The starting design was a 70-residue helical minibinder that sat with its second and third helices against the head-to-tail stopper from Brevibacillus. Every structure and binding effect described here is a computational prediction, not a measurement.

Target sequence: MIDVSEVITDPDFAQPFTVHRKGGDWVKGRWVSSDVPPIRMTGVVIVADAKTLEQLPEGDRVTGLMSFYSTQELFETREEGTSDQIEWRGERYRVKRVFPYVDYGYYKAVAERVKGK

Starting binder: GEAEIERLLARASPDEQAHVSLAARSYAQLVGMSERKLAKFRRLAKRALRGAEPFIVRLVEALFERAERQ

The predicted pose of the binder on its target:
Amino acid sequence: MIDVSEVITDPDFAQPFTVHRKGGDWVKGRWVSSDVPPIRMTGVVIVADAKTLEQLPEGDRVTGLMSFYSTQELFETREEGTSDQIEWRGERYRVKRVFPYVDYGYYKAVAERVKGK
Amino acid sequence: GEAEIERLLARASPDEQAHVSLAARSYAQLVGMSERKLAKFRRLAKRALRGAEPFIVRLVEALFERAERQ
Repeated sequence: MIDVSEVITDPDFAQPFTVHRKGGDWVKGRWVSSDVPPIRMTGVVIVADAKTLEQLPEGDRVTGLMSFYSTQELFETREEGTSDQIEWRGERYRVKRVFPYVDYGYYKAVAERVKGK
Repeated sequence: GEAEIERLLARASPDEQAHVSLAARSYAQLVGMSERKLAKFRRLAKRALRGAEPFIVRLVEALFERAERQ
């Protein structure tokens, strides 16, 4: 088994970022969202390459996407809640797609910078 | 060179290509900036690849060599 977790958690190669996650519950057939305490993570951050863009739906293939690699789970939009937002270097990124490479020790999240407020 | 990299990449599964790309792009960010971090990265990559097939090891090596030439 290839295990890259030591590489992506090492402070010489990894950077801190904060994950803002929306939680919630179904109440009478309606999703009622709530905030989860911010989650601090460490991982590798790289500009998304052309190969990564090809793996996204056409509407999500924009410039300025970043790939975040972490040993901790990151979420795209799902039935239980909206996608994570990642705060990195003072900017906010919304996760568009997660590749769960758990057998290799990590998750890859591709995220788009959120403009303004 | 490039022909060898293309041939080796063609053998790799999509997942293997993703892991190799992570290693290669991370290594390229360090080239010219820190020899200490480069040496450390090579050690950790070697450890991460202990169970990998020989052609994957050669692919990573070829990509590191390419990054060093630029």

On the binder's helix 2, D15, A18, H19 and L22 lay against a group of target tyrosines (Y69, Y101, Y104 and Y106), while R25 formed a salt bridge with target D49. On helix 3, F41, L44, A48 and L49 covered the target's hydrophobic I2, V4, V7 and F13. Alongside them, the binder's R36, K40 and R47 paired with an acidic stretch made of target E6, D10 and D12.

Each design below mutated the baseline, meaning the best binder up to that point, and was compared with it.

## Design 1

This design combined D to L at position 15, R to L at position 36 and F to M at position 41. The predicted interaction was greatly weakened. D15 had rested on target Y101 and Y104, R36 had paired with target D12, and F41 had covered target V7 and F13. The variant had no reliable pose, so the damage could not be traced to one mutation.

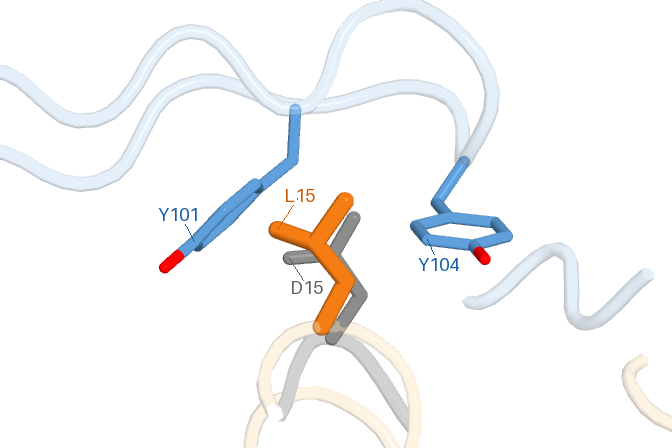
D to L at position 15 beside target Y101 and Y104, with the old side chain in gray, the new one in orange and target residues in blue. Only one of the repeated predictions is pictured each time, with dashes for its possible hydrogen bonds; the description keeps to bonds found in a majority of the models.

## Design 2

A to K at position 48 was predicted to impair binding severely. The alanine, on helix 3, had sat against target V4, and the lysine variant could not be placed with confidence. A long, charged side chain was probably a poor fit for that close hydrophobic contact.

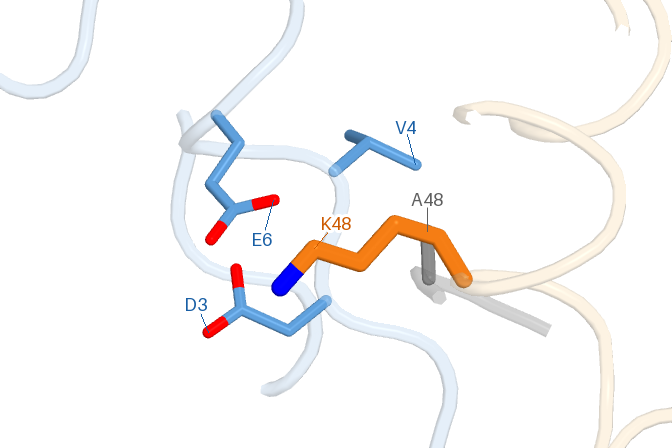
A to K at position 48, near target D3, V4 and E6.

## Design 3

Against the baseline, A to W at position 18 plus R to V at position 47 gave a far poorer predicted binder. A18 had touched target Y101, and R47 had formed a salt bridge with target E6. No dependable pose emerged. Tryptophan may have crowded the tyrosine, and valine could not replace the charge, but the two effects were not separated.

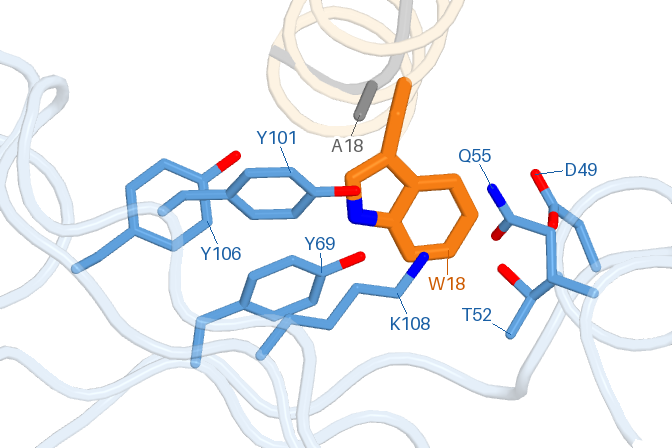
A to W at position 18, overlaid on the baseline pose near target Y69, Y101 and Y106.

## Design 4

With R to M at position 36 and R to Y at position 47, the modelled interaction was much weaker. These helix 3 arginines had paired with target D12 and E6, respectively, and the variant found no convincing placement. Losing positive charge opposite the acidic stretch was a plausible cause.

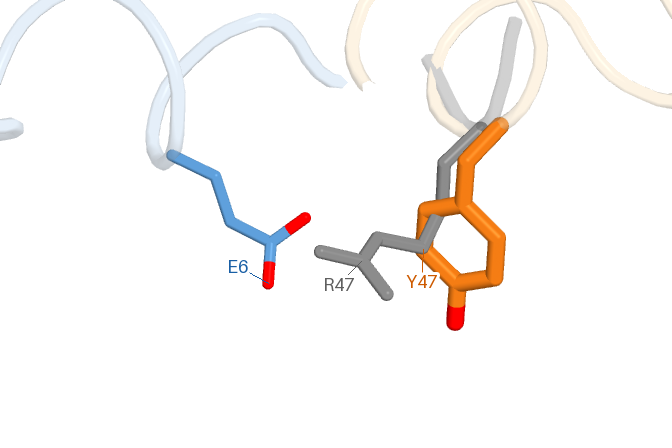
R to Y at position 47, overlaid on the baseline pose beside target E6.

## Design 5

A to L at position 23 greatly improved predicted binding. The alanine, on helix 2, had made no consistent contact, whereas leucine reached target V4 and V7. The binder's neighboring L22 also picked up target V4. The longer nonpolar side chain probably filled space that alanine had left open against the valines. This design became the baseline.

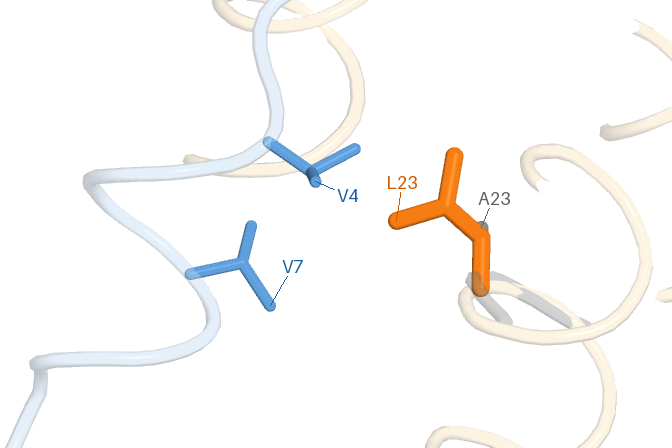
A to L at position 23, with target V4 and V7.

## Design 6

Q to V at position 29 and A to V at position 45 were predicted to make a poorer binder than the baseline. Q29 had grazed target V45 and I46, and its replacement held no regular contact. Binder position 45 only brushed target V7 either way, while L22 lost target V4. The added hydrophobicity thus bought no new packing.

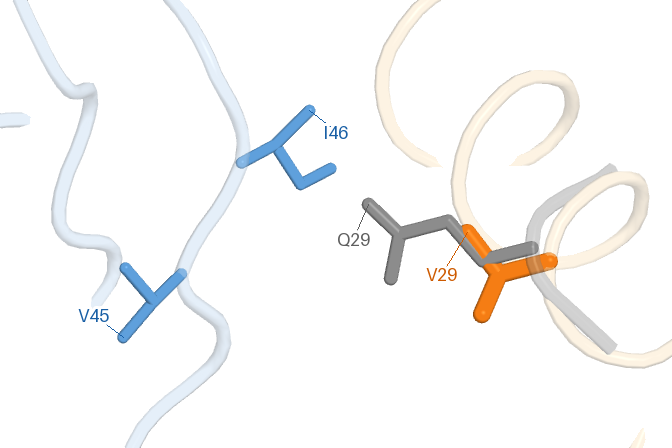
Q to V at position 29, near target V45 and I46.

## Design 7

In the variant with F to E at position 41, the computed interaction weakened sharply. Phenylalanine had spanned target V7 and F13 from helix 3, but glutamate kept only F13. The binder also lost the R36 salt bridge to target D12, K40's contact with target F13 and A52's with target I2. A carboxylate was probably unwelcome on a hydrophobic patch bordered by acidic residues.

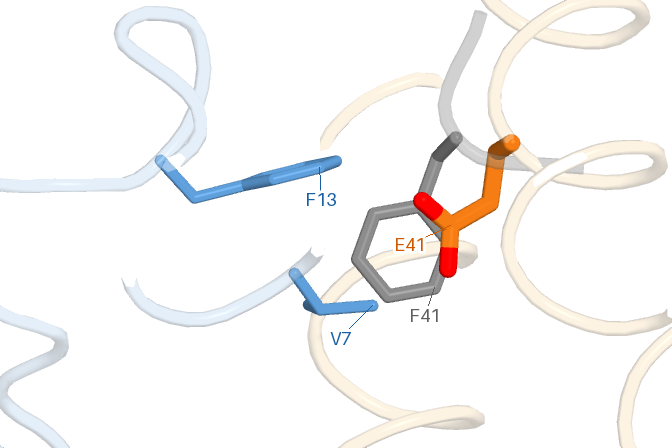
F to E at position 41, with target V7 and F13.

## Design 8

H to L at position 19, together with F to M at position 41, improved predicted binding. On helix 2, L19 kept target I2 and Y104 and added V4, giving up histidine's contacts with Y101 and Y106, including the hydrogen bond to Y106. M41 covered target V7 and F13, as phenylalanine had.

Elsewhere, D15 gained packing against target Y104, and K40 against target D10 and D12, while L22 and L23 lost their packing on target V4, and L44 on target V7. Both new side chains plausibly suited their nonpolar surroundings, though neither could be credited alone. Both were carried into the new baseline.

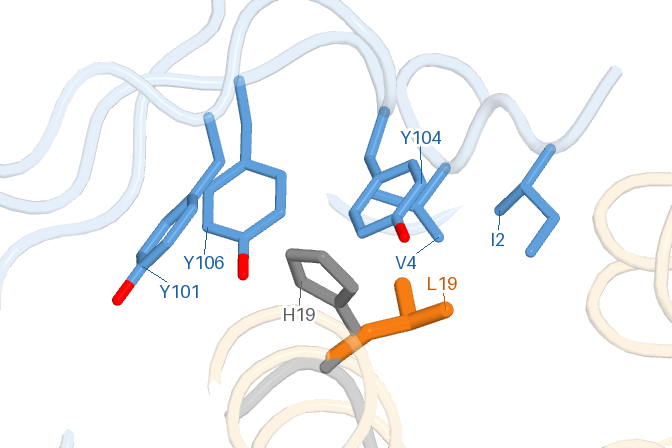
H to L at position 19, among target I2, V4, Y101, Y104 and Y106.

## Design 9

L to Y at position 30 and K to Y at position 37 left a much poorer predicted binder. L30, on helix 2, had leaned on target F13, and K37, on helix 3, on target D12. The variant's position was uncertain, so crowding by the rings and loss of the lysine's charge remained only possibilities.

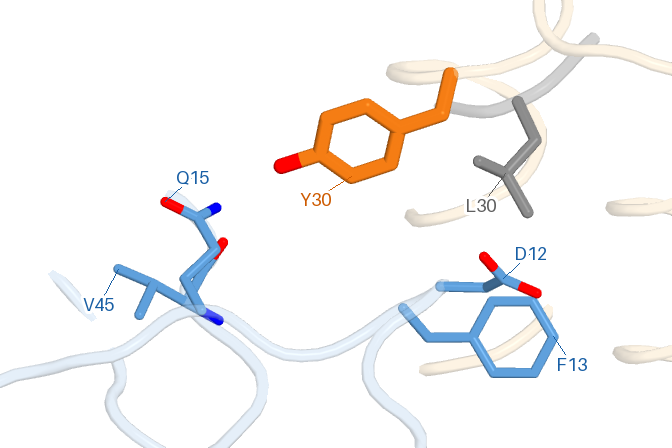
L to Y at position 30, overlaid on the baseline pose near target D12, F13, Q15 and V45.

## Design 10

With A to W at position 52, the modelled interaction was greatly weakened. This binder loop residue went from touching only target I2 to touching M1, I2 and Y104, and the binder's L44 regained target V7. However, A48 lost a backbone hydrogen bond to target D3. The large ring may have disturbed the fit of the target's N-terminal segment, outweighing the extra packing.

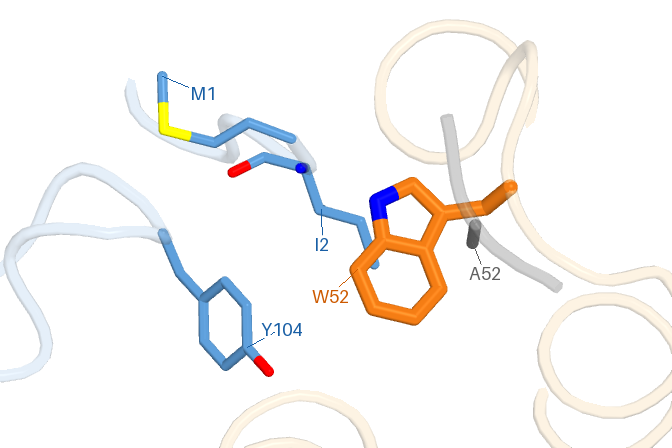
A to W at position 52, with target M1, I2 and Y104.

## Design 11

E to L at position 16, L to Y at position 22 and S to R at position 26 together badly impaired predicted binding. Along helix 2, L22 had nestled among target I8, V44, Y69 and Y106, while E16 had skimmed target Y104, and S26 target V44 and I46. No trustworthy pose remained. Bulkier polar groups at 22 and 26 may have fitted this surface poorly, but no mutation was isolated.

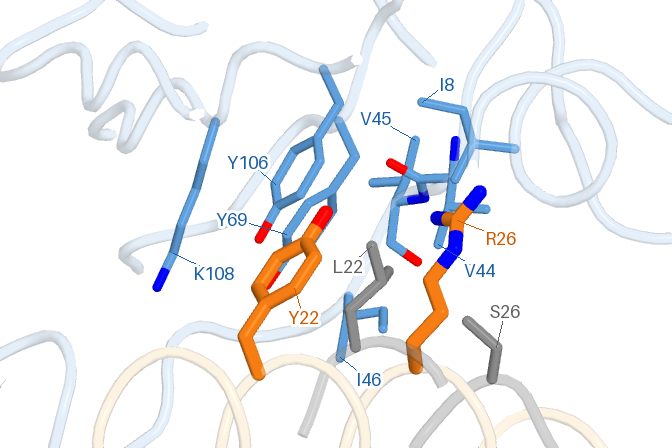
L to Y at position 22 and S to R at position 26, overlaid on the baseline pose near target I8, V44, I46, Y69 and Y106.

## Design 12

L to Q at position 23 was expected to leave the binder far poorer than the baseline. Leucine had been lying against target V7, and the glutamine variant had no well-defined placement. Since the two side chains are similar in size, polarity was the likelier problem.

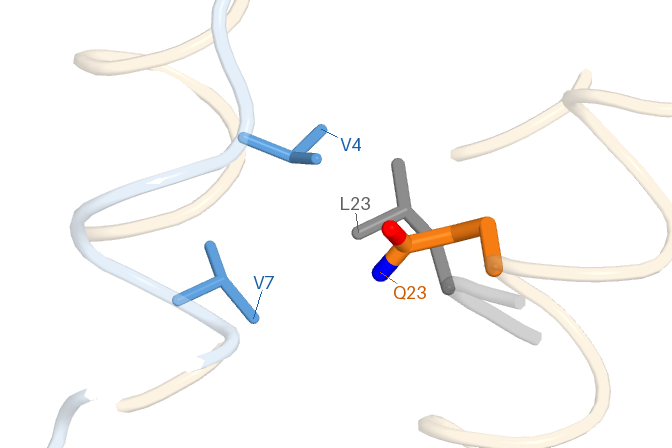
L to Q at position 23, overlaid on the baseline pose beside target V4 and V7.

## Design 13

In the variant with L to W at position 22, the predicted interaction was far weaker. Leucine had fitted between target I8, V44, Y69 and Y106, while tryptophan yielded no reliable complex. The site probably lacked room for a large ring, which would also fit the tyrosine result in design 11.

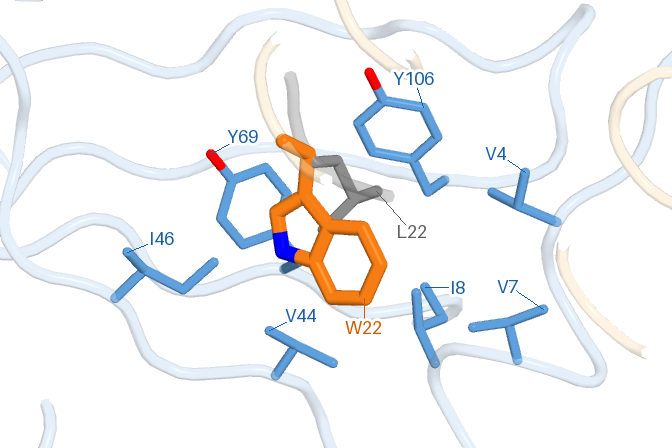
L to W at position 22, overlaid on the baseline pose among target I8, V44, Y69 and Y106.

## Design 14

G to N at position 51 strongly impaired computed binding. In this binder loop, both residues only grazed target M1, so the contacts did not explain the result. Glycine may have allowed a backbone shape that asparagine adopted less easily.

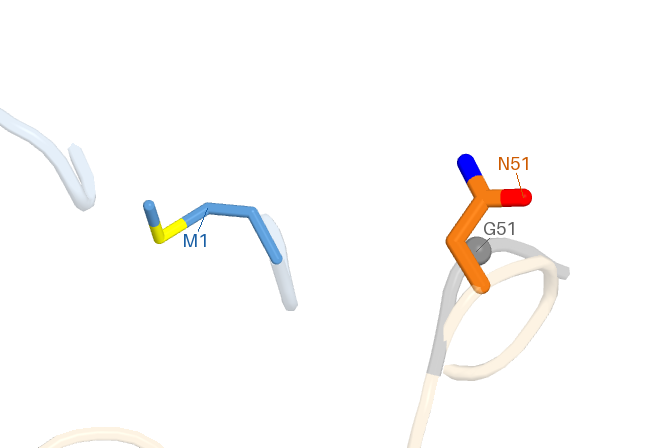
G to N at position 51 near target M1, with the baseline binder overlaid on the new pose.

## Design 15

R to Q at position 25, S to I at position 26 and M to R at position 33 gave a better predicted binder. On helix 2, Q25 stayed against target I46 but lost arginine's salt bridge to target D49 and hydrogen bond to the target's V47 backbone. Where serine had only brushed target V44 and I46, I26 packed against F13 and V44. The binder's L22 lost target I8 and V44, and loop position 33 had no lasting contact before or after.

Isoleucine's hydrophobic packing may have offset the lost polar contacts, but the mutations were only tested together. All three entered the baseline.

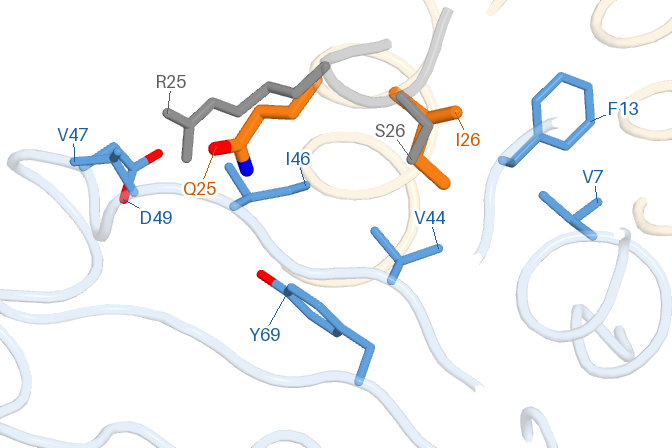
R to Q at position 25 and S to I at position 26, with target F13, V44, I46, V47 and D49.

## Design 16

With L to K at position 23 and Q to F at position 29, the modelled interaction weakened greatly. L23 had only lightly touched target V4 and V7 in this baseline, and lysine grazed I2 instead. F29 lost glutamine's slight contact with target V45 and I46. L22 gained target V4, but A48 lost its backbone hydrogen bond to target D3. A charge near the valines was a reasonable suspect given design 12, though F29 may have contributed.

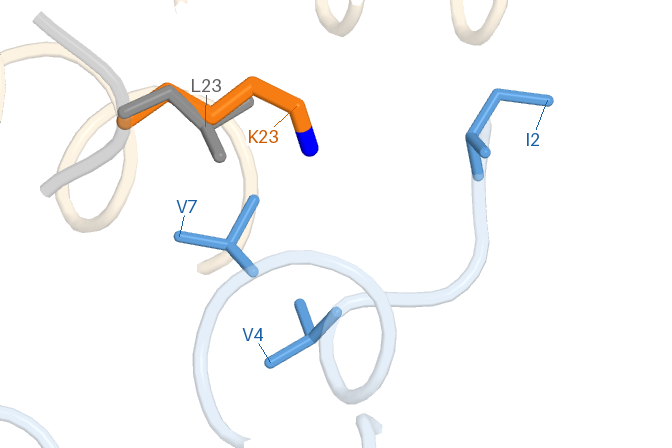
L to K at position 23, near target I2, V4 and V7.

## Design 17

L to T at position 19 made essentially no difference to predicted binding. Threonine kept target I2 and Y104 and traded V4 for packing and a hydrogen bond with Y106. E16 gained target Y104, L23 gained target V4, and G51 formed a backbone hydrogen bond with target M1, while A52 lost target I2. These exchanges apparently balanced out, and the baseline kept L19.

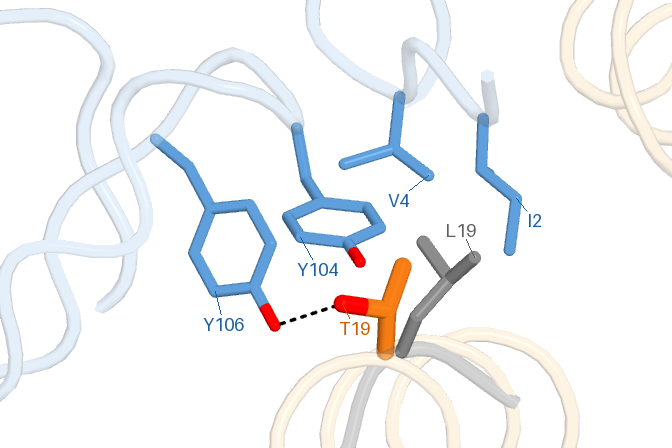
L to T at position 19, with target I2, V4, Y104 and Y106.

## Design 18

K to R at position 37 was predicted to leave the binder about as good as the baseline. Both side chains lay against target D12, and arginine added a hydrogen bond to its backbone. Either positive residue seemed to serve at this acidic edge, and K37 stayed.

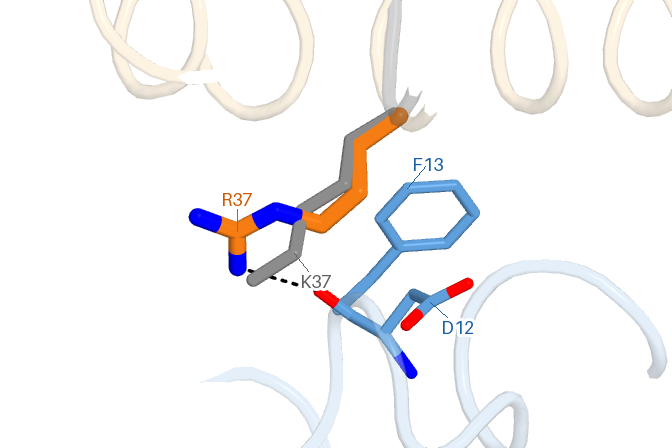
K to R at position 37, beside target D12 and F13.

## The best design and what the predictions favored

Design 15 ranked highest, with far better predicted binding than the start and a confidently modelled interface. It differed from the start by carrying L19, L23, Q25, I26, R33 and M41.

Final binder: GEAEIERLLARASPDEQALVSLLAQIYAQLVGRSERKLAKMRRLAKRALRGAEPFIVRLVEALFERAERQ

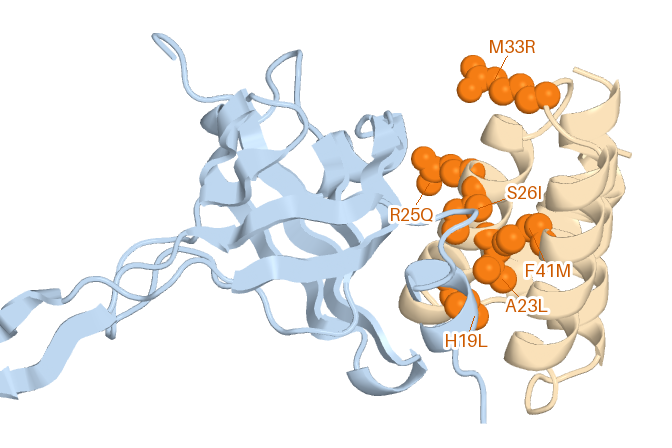
The final complex, with the target in pale blue, the binder in pale orange and side chains that differ from the start as orange spheres.

The predictions favored a hydrophobic center of medium-sized side chains. The clearest case was binder position 23, near target V4 and V7, where leucine far outperformed both alanine and glutamine. Around it, L22 met target Y69 and Y106, I26 met target F13 and V44, L30 met target F13, and M41 covered target V7 and F13. Position 19 accepted leucine or threonine against target I2 and Y104. The gains involving positions 19, 26 and 41 came in combinations, so their individual value was less certain.

Along the target's E6, D10 and D12, the favored designs kept positive residues at binder positions 36, 37, 40 and 47, with lysine or arginine serving equally at 37. The salt bridge to target D49 was dispensable, at least in combination with other mutations. Near the target's N-terminus, the predictions favored keeping the binder's small A48, G51 and A52.

They disfavored polar or charged groups at 23, glutamate at 41, lysine at 48, asparagine at 51 and tryptophan at 22 or 52. Extra contacts alone did not ensure better predicted binding, as the size and polarity of a side chain also appeared to have to suit its site.